Fitting a nanobody to a helical face of a MazG domain protein

A helical surface that mixes nonpolar side chains with acids and amides poses a double problem: a binder must cover the greasy parts without stranding polar groups away from water. The target here was such a surface, on a MazG nucleotide pyrophosphohydrolase domain-containing protein from Anaerocolumna aminovalerica.

Target sequence, possibly a single domain: MEKLKEIIKNVIDGIEVTTNLFYQQKNQEGFTELEGIIYLLNNMTNRVSELELEGNHVNIDIVKVNQILTDAMNALENLDTILLSDILNYELKEVLIEYQDSIL

Starting nanobody: EVQLVESGGGLVQPGGSLRLSCAASGGTISTYGVGWFRQAPGKEREFVAAIIQFIGYTAYADSVKGRFTISADNSKNTAYLQMNSLKPEDTAVYYCAKALGKVPTDWGQGTLVTVSS

Structure prediction before any mutation:
């Protein structure tokens, strides 16, 4: 549980950095930071799977997260970094913040 | 640093098939996306296909949809491009790259595919 909390905090922080770069049209730097977010999200997915195999319930909807990420990658495919940033800020970050709030 | 080595290129007749491989070392492809790109003589490098395995995301250029299939084998740290129904227009040097969809960051050295009678 503690490792998962740290990963999620780092994803949320990374979303804020990444989207600010894209809103400033610093796209190359934004793509570099986005790569780091994708790496952390893979780790999050693996950690959730580990915890559930150990008998713990994790209140994160991974199917929804992966659907949100597919929408984000489709925005990137169209080079729409503003839509990509809106998806990260208002869909992905909200799911992760709901998890953080559920464990307070 | 990730190093990418392409293989499987060669001469093939129109309508034929080839499978390209992209072996990675110095990093894990399962953590990032992998893409295939190609460059025909005198043309700009263009996107072909991409995969981010853990999301279930794949993307293809319109010119190759239905003919090419990208995949990854995480146990071998290798990505593949299965190319079917090849056309002379598919003649190019094919590059794999560490990529988020259409956005590459690290390149392989390329493998030549020639589709000719």
């Amino acid at each position: 549980m503690e490792k998962l909390k740290e990963i999620i905090k780092n994803v949320i922080d990374g979303i804020e950095v990444t989207t600010n770069l894209f809103y400033q049209q610093k796209n190359q730097e934004g793509f570099t930071e986005l790569e780091g977010i994708i790496y952390l999200l893979n780790n999050m997915t693996n950690r959730v799977s580990e915890l559930e195999l150990e008998g713990n319930h994790v209140n994160i909807d991974i199917v929804k997260v992966n659907q949100i990420l597919t929408d984000a990658m489709n925005a990137l495919e169209n080079l729409d970094t503003i839509l990509l940033s809106d998806i990260l800020n208002y869909e992905l970050k909200e799911v992760l913040i709901e998890y953080q709030d559920s464990i307070l | 640093e990730v190093q990418l080595v392409e293989s499987g290129g060669g001469l093939v007749q129109p309508g034929g098939s080839l499978r390209l491989s992209c072996a990675a070392s110095g990093g894990t492809i399962s953590t990032y996306g992998v893409g295939w790109f190609r460059q025909a003589p005198g043309k700009e490098r263009e996107f072909v296909a991409a995969i981010i395995q853990f999301i279930g995301y794949t993307a293809y250029a319109d010119s190759v949809k239905g003919r090419f299939t990208i995949s990854a084998d995480n146990s071998k740290n290798t990505a593949y491009l299965q190319m079917n129904s090849l056309k002379p227009e598919d003649t190019a040097v094919y590059y794999c790259a560490k990529a988020l969809g259409k956005v590459p960051t690290d390149w392989g050295q390329g493998t030549l595919v020639t589709v000719s009678s």

Residues are numbered sequentially along each chain, not by an antibody scheme. All structures and binding changes were computed from modelled interfaces, and none was measured. Each mutant was compared with the parent sequence, meaning the best design up to that point.

1. L100M altered a CDR3 leucine that rested against target L34 and E35. For this mutant, predicted binding was lower. No reliable pose emerged, so the contacts offered no explanation.

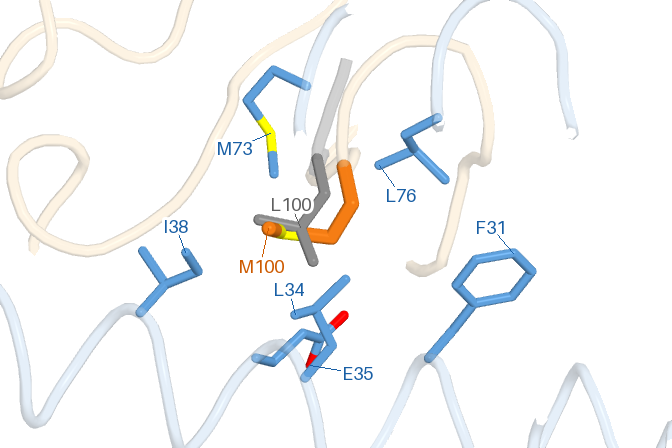
L100M near target F31, L34, E35 and I38, with the old side chain gray, the new one orange and target residues blue. Each close-up shows one of several predicted models, with close polar atoms joined by dashes; some don't hold up in repeat predictions, and the text doesn't count them.

2. F54L replaced a CDR2 ring lying on target I38, L41 and N42. What followed was an impairment of modelled binding. The complex could not be placed with confidence; perhaps leucine covered too little of the patch.

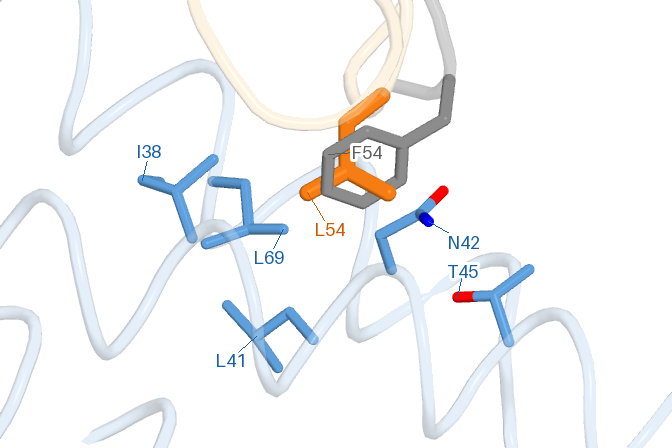
F54L beside target I38, L41, N42, T45 and L69.

3. F54G removed that side chain from target I38, L41 and N42 altogether. Computed binding seemed weaker than for the parent sequence. The pose was again uncertain, but glycine would be expected to leave the patch bare and loosen the loop.

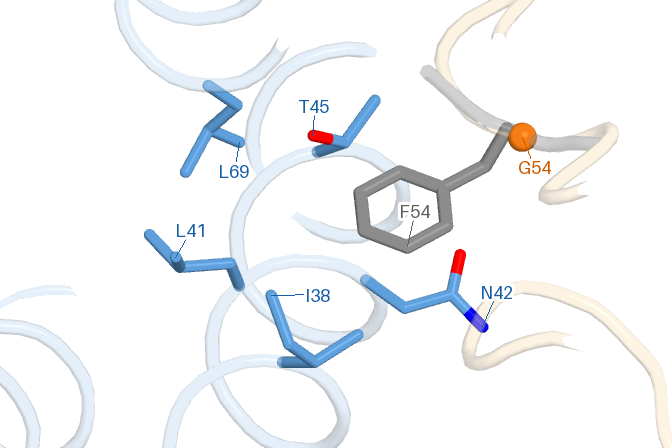
F54G laid onto the earlier design's pose, with target I38, L41 and N42.

4. L100D put an acid in place of the leucine touching target L34 and E35. The predicted effect was weaker binding. No dependable structure resulted, though a carboxylate would plausibly be unwelcome between a leucine and another acid.

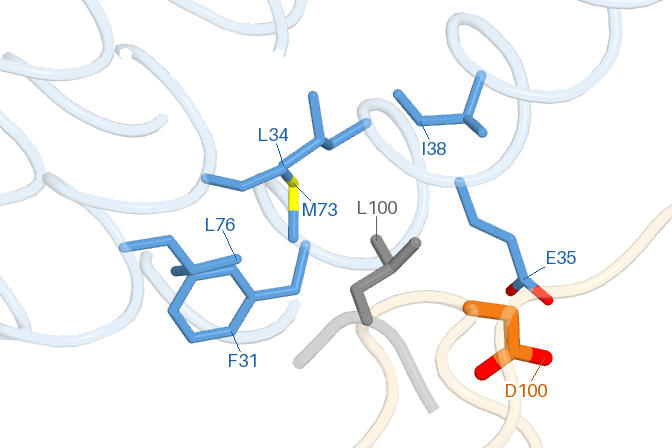
L100D laid onto the earlier design's pose, with target F31, L34 and E35.

5. T105L changed a CDR3 threonine that only grazed target E35. Predicted binding was higher, and the mutation was kept. Leucine lay against E35, probably exploiting the nonpolar stem of the glutamate. The backbone of binder F54 also gained a hydrogen bond to target N66.

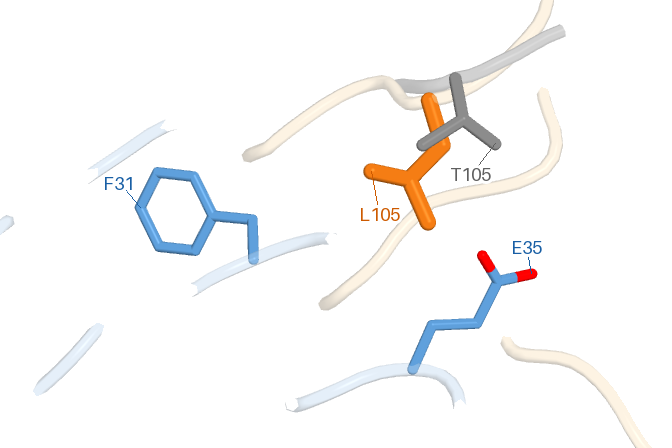
T105L beside target F31 and E35.

6. Y57N replaced a CDR2 tyrosine that leaned on target M73 and hydrogen-bonded to E77. Modelled binding was severely impaired. No pose was trustworthy, but asparagine was presumably too short to serve both partners.

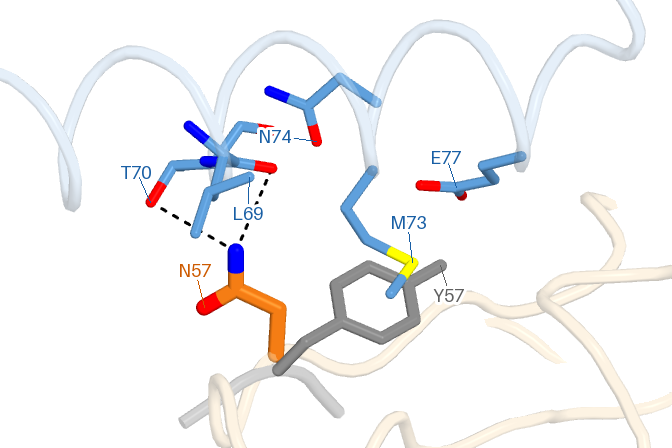
Y57N among target T70, M73, N74 and E77.

7. K102N altered a CDR3 lysine that touched target E77 and hydrogen-bonded to its backbone. Computed binding seemed level with the parent sequence, which was retained. Asparagine preserved both interactions, suggesting that the positive charge contributed little.

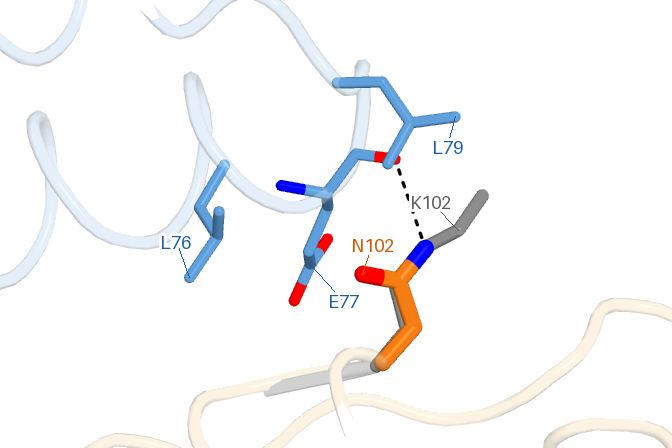
K102N beside target L76, E77 and L79.

8. T31S removed a methyl group from a CDR1 residue resting on target Y39. The predicted effect was stronger binding, and S31 joined L105 in the parent sequence. Serine still met Y39 and added a hydrogen bond to target N42, perhaps because its hydroxyl could turn more freely.

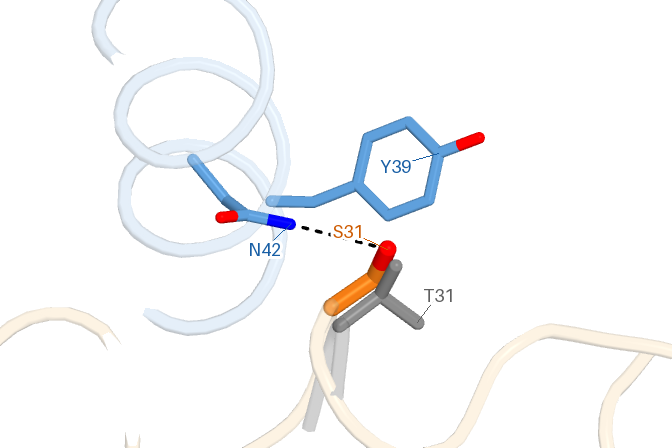
T31S beside target Y39 and N42.

9. L100M was tried on this newer parent sequence, where the leucine contacted target F31 and L34. Predicted binding was lower. Methionine reached L34, E35 and I38 but left F31, while binder F54 picked up target L69. A compact, branched side chain apparently fitted better than a long, flexible one.

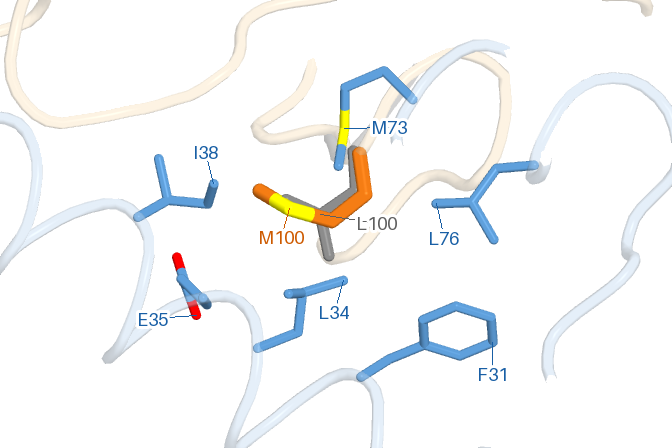
L100M among target F31, L34, E35 and I38.

10. K98E reversed the charge of a CDR3 lysine that formed a salt bridge with target E35. Modelled binding suffered. The new glutamate sat close to E35, so repulsion had probably replaced attraction.

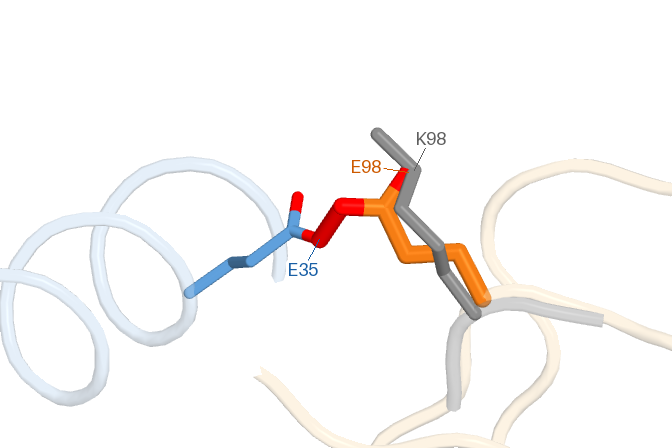
K98E beside target E35.

11. A59L enlarged a CDR2 alanine that scarcely reached target E77. Computed binding seemed unchanged, and the mutation was not kept. Leucine now rested on E77, binder Y32 met target E35, and binder F54 met target L69. The contacts did not explain why these additions brought no net gain.

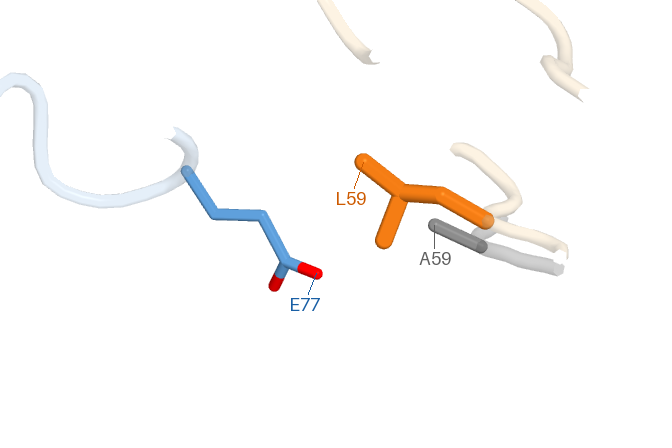
A59L beside target E77.

12. I55F put a ring in place of a CDR2 isoleucine touching target N66, L69 and T70. Binding was predicted to become much weaker. The ring lay on I38, L69 and M73. Binder F54 gained target L69 but lost I38 and its hydrogen bond to N66, and binder K102 lost its bond to target E77. The extra bulk seemed to displace its neighbour and disturb the wider fit.

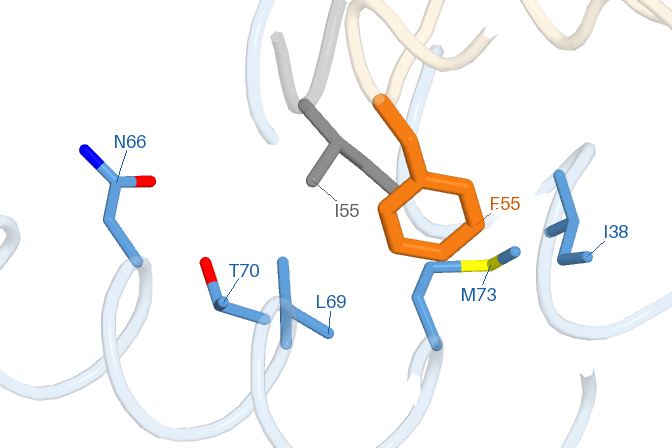
I55F among target I38, N66, L69, T70 and M73.

13. L100Y exchanged the leucine on target F31 and L34 for tyrosine. Predicted binding was far lower, and no credible pose was found. Together with methionine and aspartate, this suggested a site selective for both shape and nonpolar character.

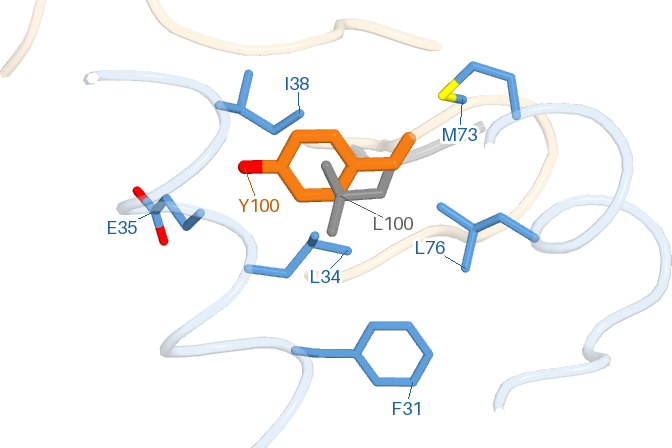
L100Y among target F31, L34, I38 and L76.

14. F54T replaced the phenylalanine that covered target I38, L41 and N42 and bonded through its backbone to N66. A large impairment of modelled binding followed. Threonine kept L41 and N42, even hydrogen-bonding to N42, but lost I38 and N66; binder K102 also lost its bond to target E77. As with leucine and glycine, a smaller side chain apparently could not stand in for the ring.

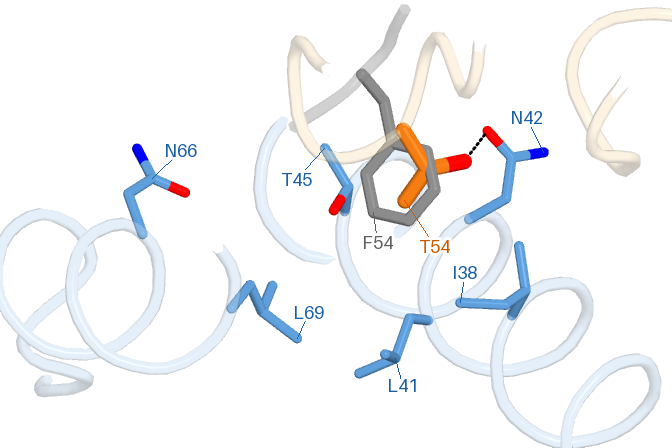
F54T among target I38, L41, N42 and N66.

15. V103W enlarged a CDR3 valine touching target F31. Computed binding seemed weaker than for the parent sequence. Tryptophan kept F31 and also reached target L79, so the contacts alone did not account for the decline. Its bulk may have been awkward to accommodate.

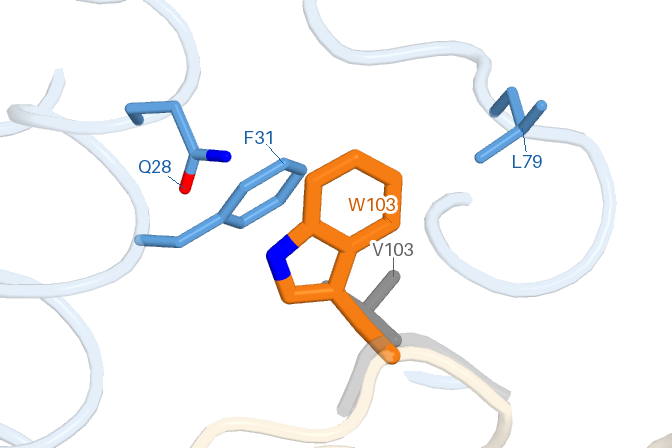
V103W beside target Q28, F31 and L79.

16. G101L added a side chain to a CDR3 glycine in marginal contact with target M73. The predicted effect was much stronger binding, and the mutation was kept. Leucine nestled against M73, L76 and E77, probably filling a vacant, largely nonpolar space. CDR2 adjusted as well: binder I55, Y57 and A59 gained target M73, N74 and E77 respectively, while binder I52 left M73 and both F54 and I55 let go of target N66.

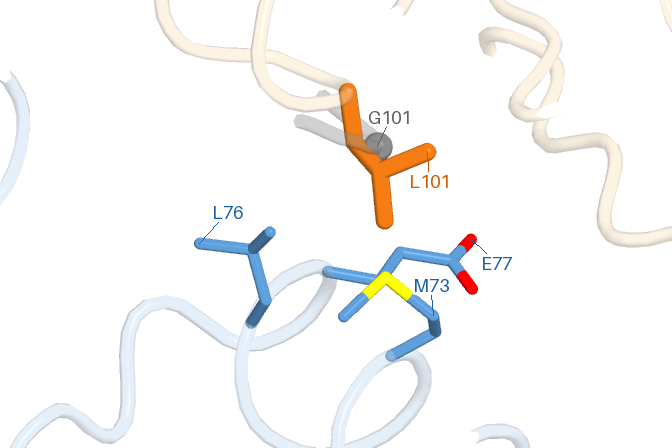
G101L beside target M73, L76 and E77.

17. Y57H changed the tyrosine that now spanned target T70, M73, N74 and E77 and hydrogen-bonded to E77. Predicted binding was lower. Histidine kept M73 and the hydrogen bond but lost the other packing. Read alongside asparagine, this suggested that the breadth of the tyrosine mattered as well as its polar tip.

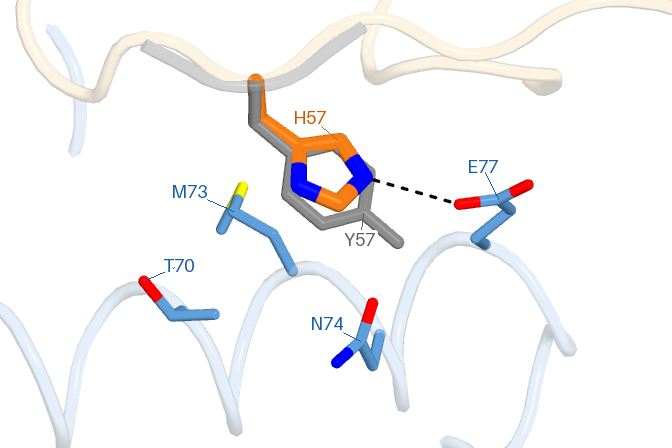
Y57H among target T70, M73, N74 and E77.

The best design overall was T31S/G101L/T105L, which had a confidently modelled interface and was predicted to bind far better than the starting nanobody.

Final sequence: EVQLVESGGGLVQPGGSLRLSCAASGGTISSYGVGWFRQAPGKEREFVAAIIQFIGYTAYADSVKGRFTISADNSKNTAYLQMNSLKPEDTAVYYCAKALLKVPLDWGQGTLVTVSS

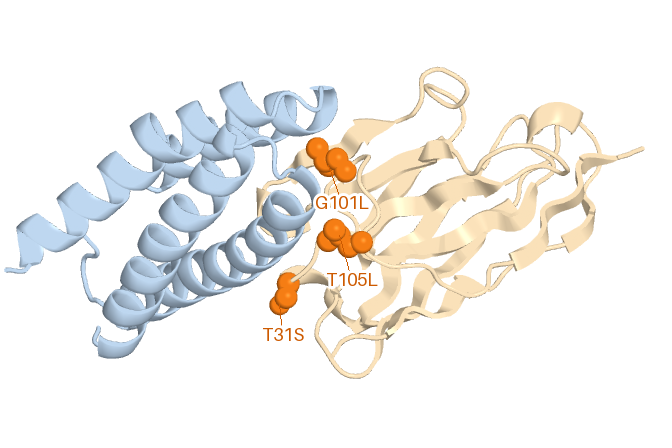
The whole final complex, with the target pale blue, the binder pale orange and side chains differing from the start as orange spheres.

On this target, the predictions favored nonpolar side chains of well-matched size at the centre of the interface. In CDR3, that meant leucine at binder position 100 against target F31, L34 and L76, and leucine at 101 against target M73, L76 and E77, the source of the largest predicted gain. In CDR2, they favored F54 over target I38, L41, N42 and T45, I55 on target L69 and M73, and Y57 stretching from target T70 to a hydrogen bond with E77.

Around that centre, target E35 was best served by a positive charge at binder 98 and a leucine at 105. Serine was preferred to threonine at binder 31, beside target Y39, although in the final model the hydrogen bond to target N42 came from the backbone of binder S30. Binder 102 tolerated lysine or asparagine, and 59 alanine or leucine.

The predictions argued against shrinking binder 54 or 57, placing aromatic bulk at 55, 100 or 103, using methionine at 100, and bringing acids toward target E35 from 98 or 100. Added contact alone was no guarantee: the favored additions reached unused surface while leaving the main anchors in place.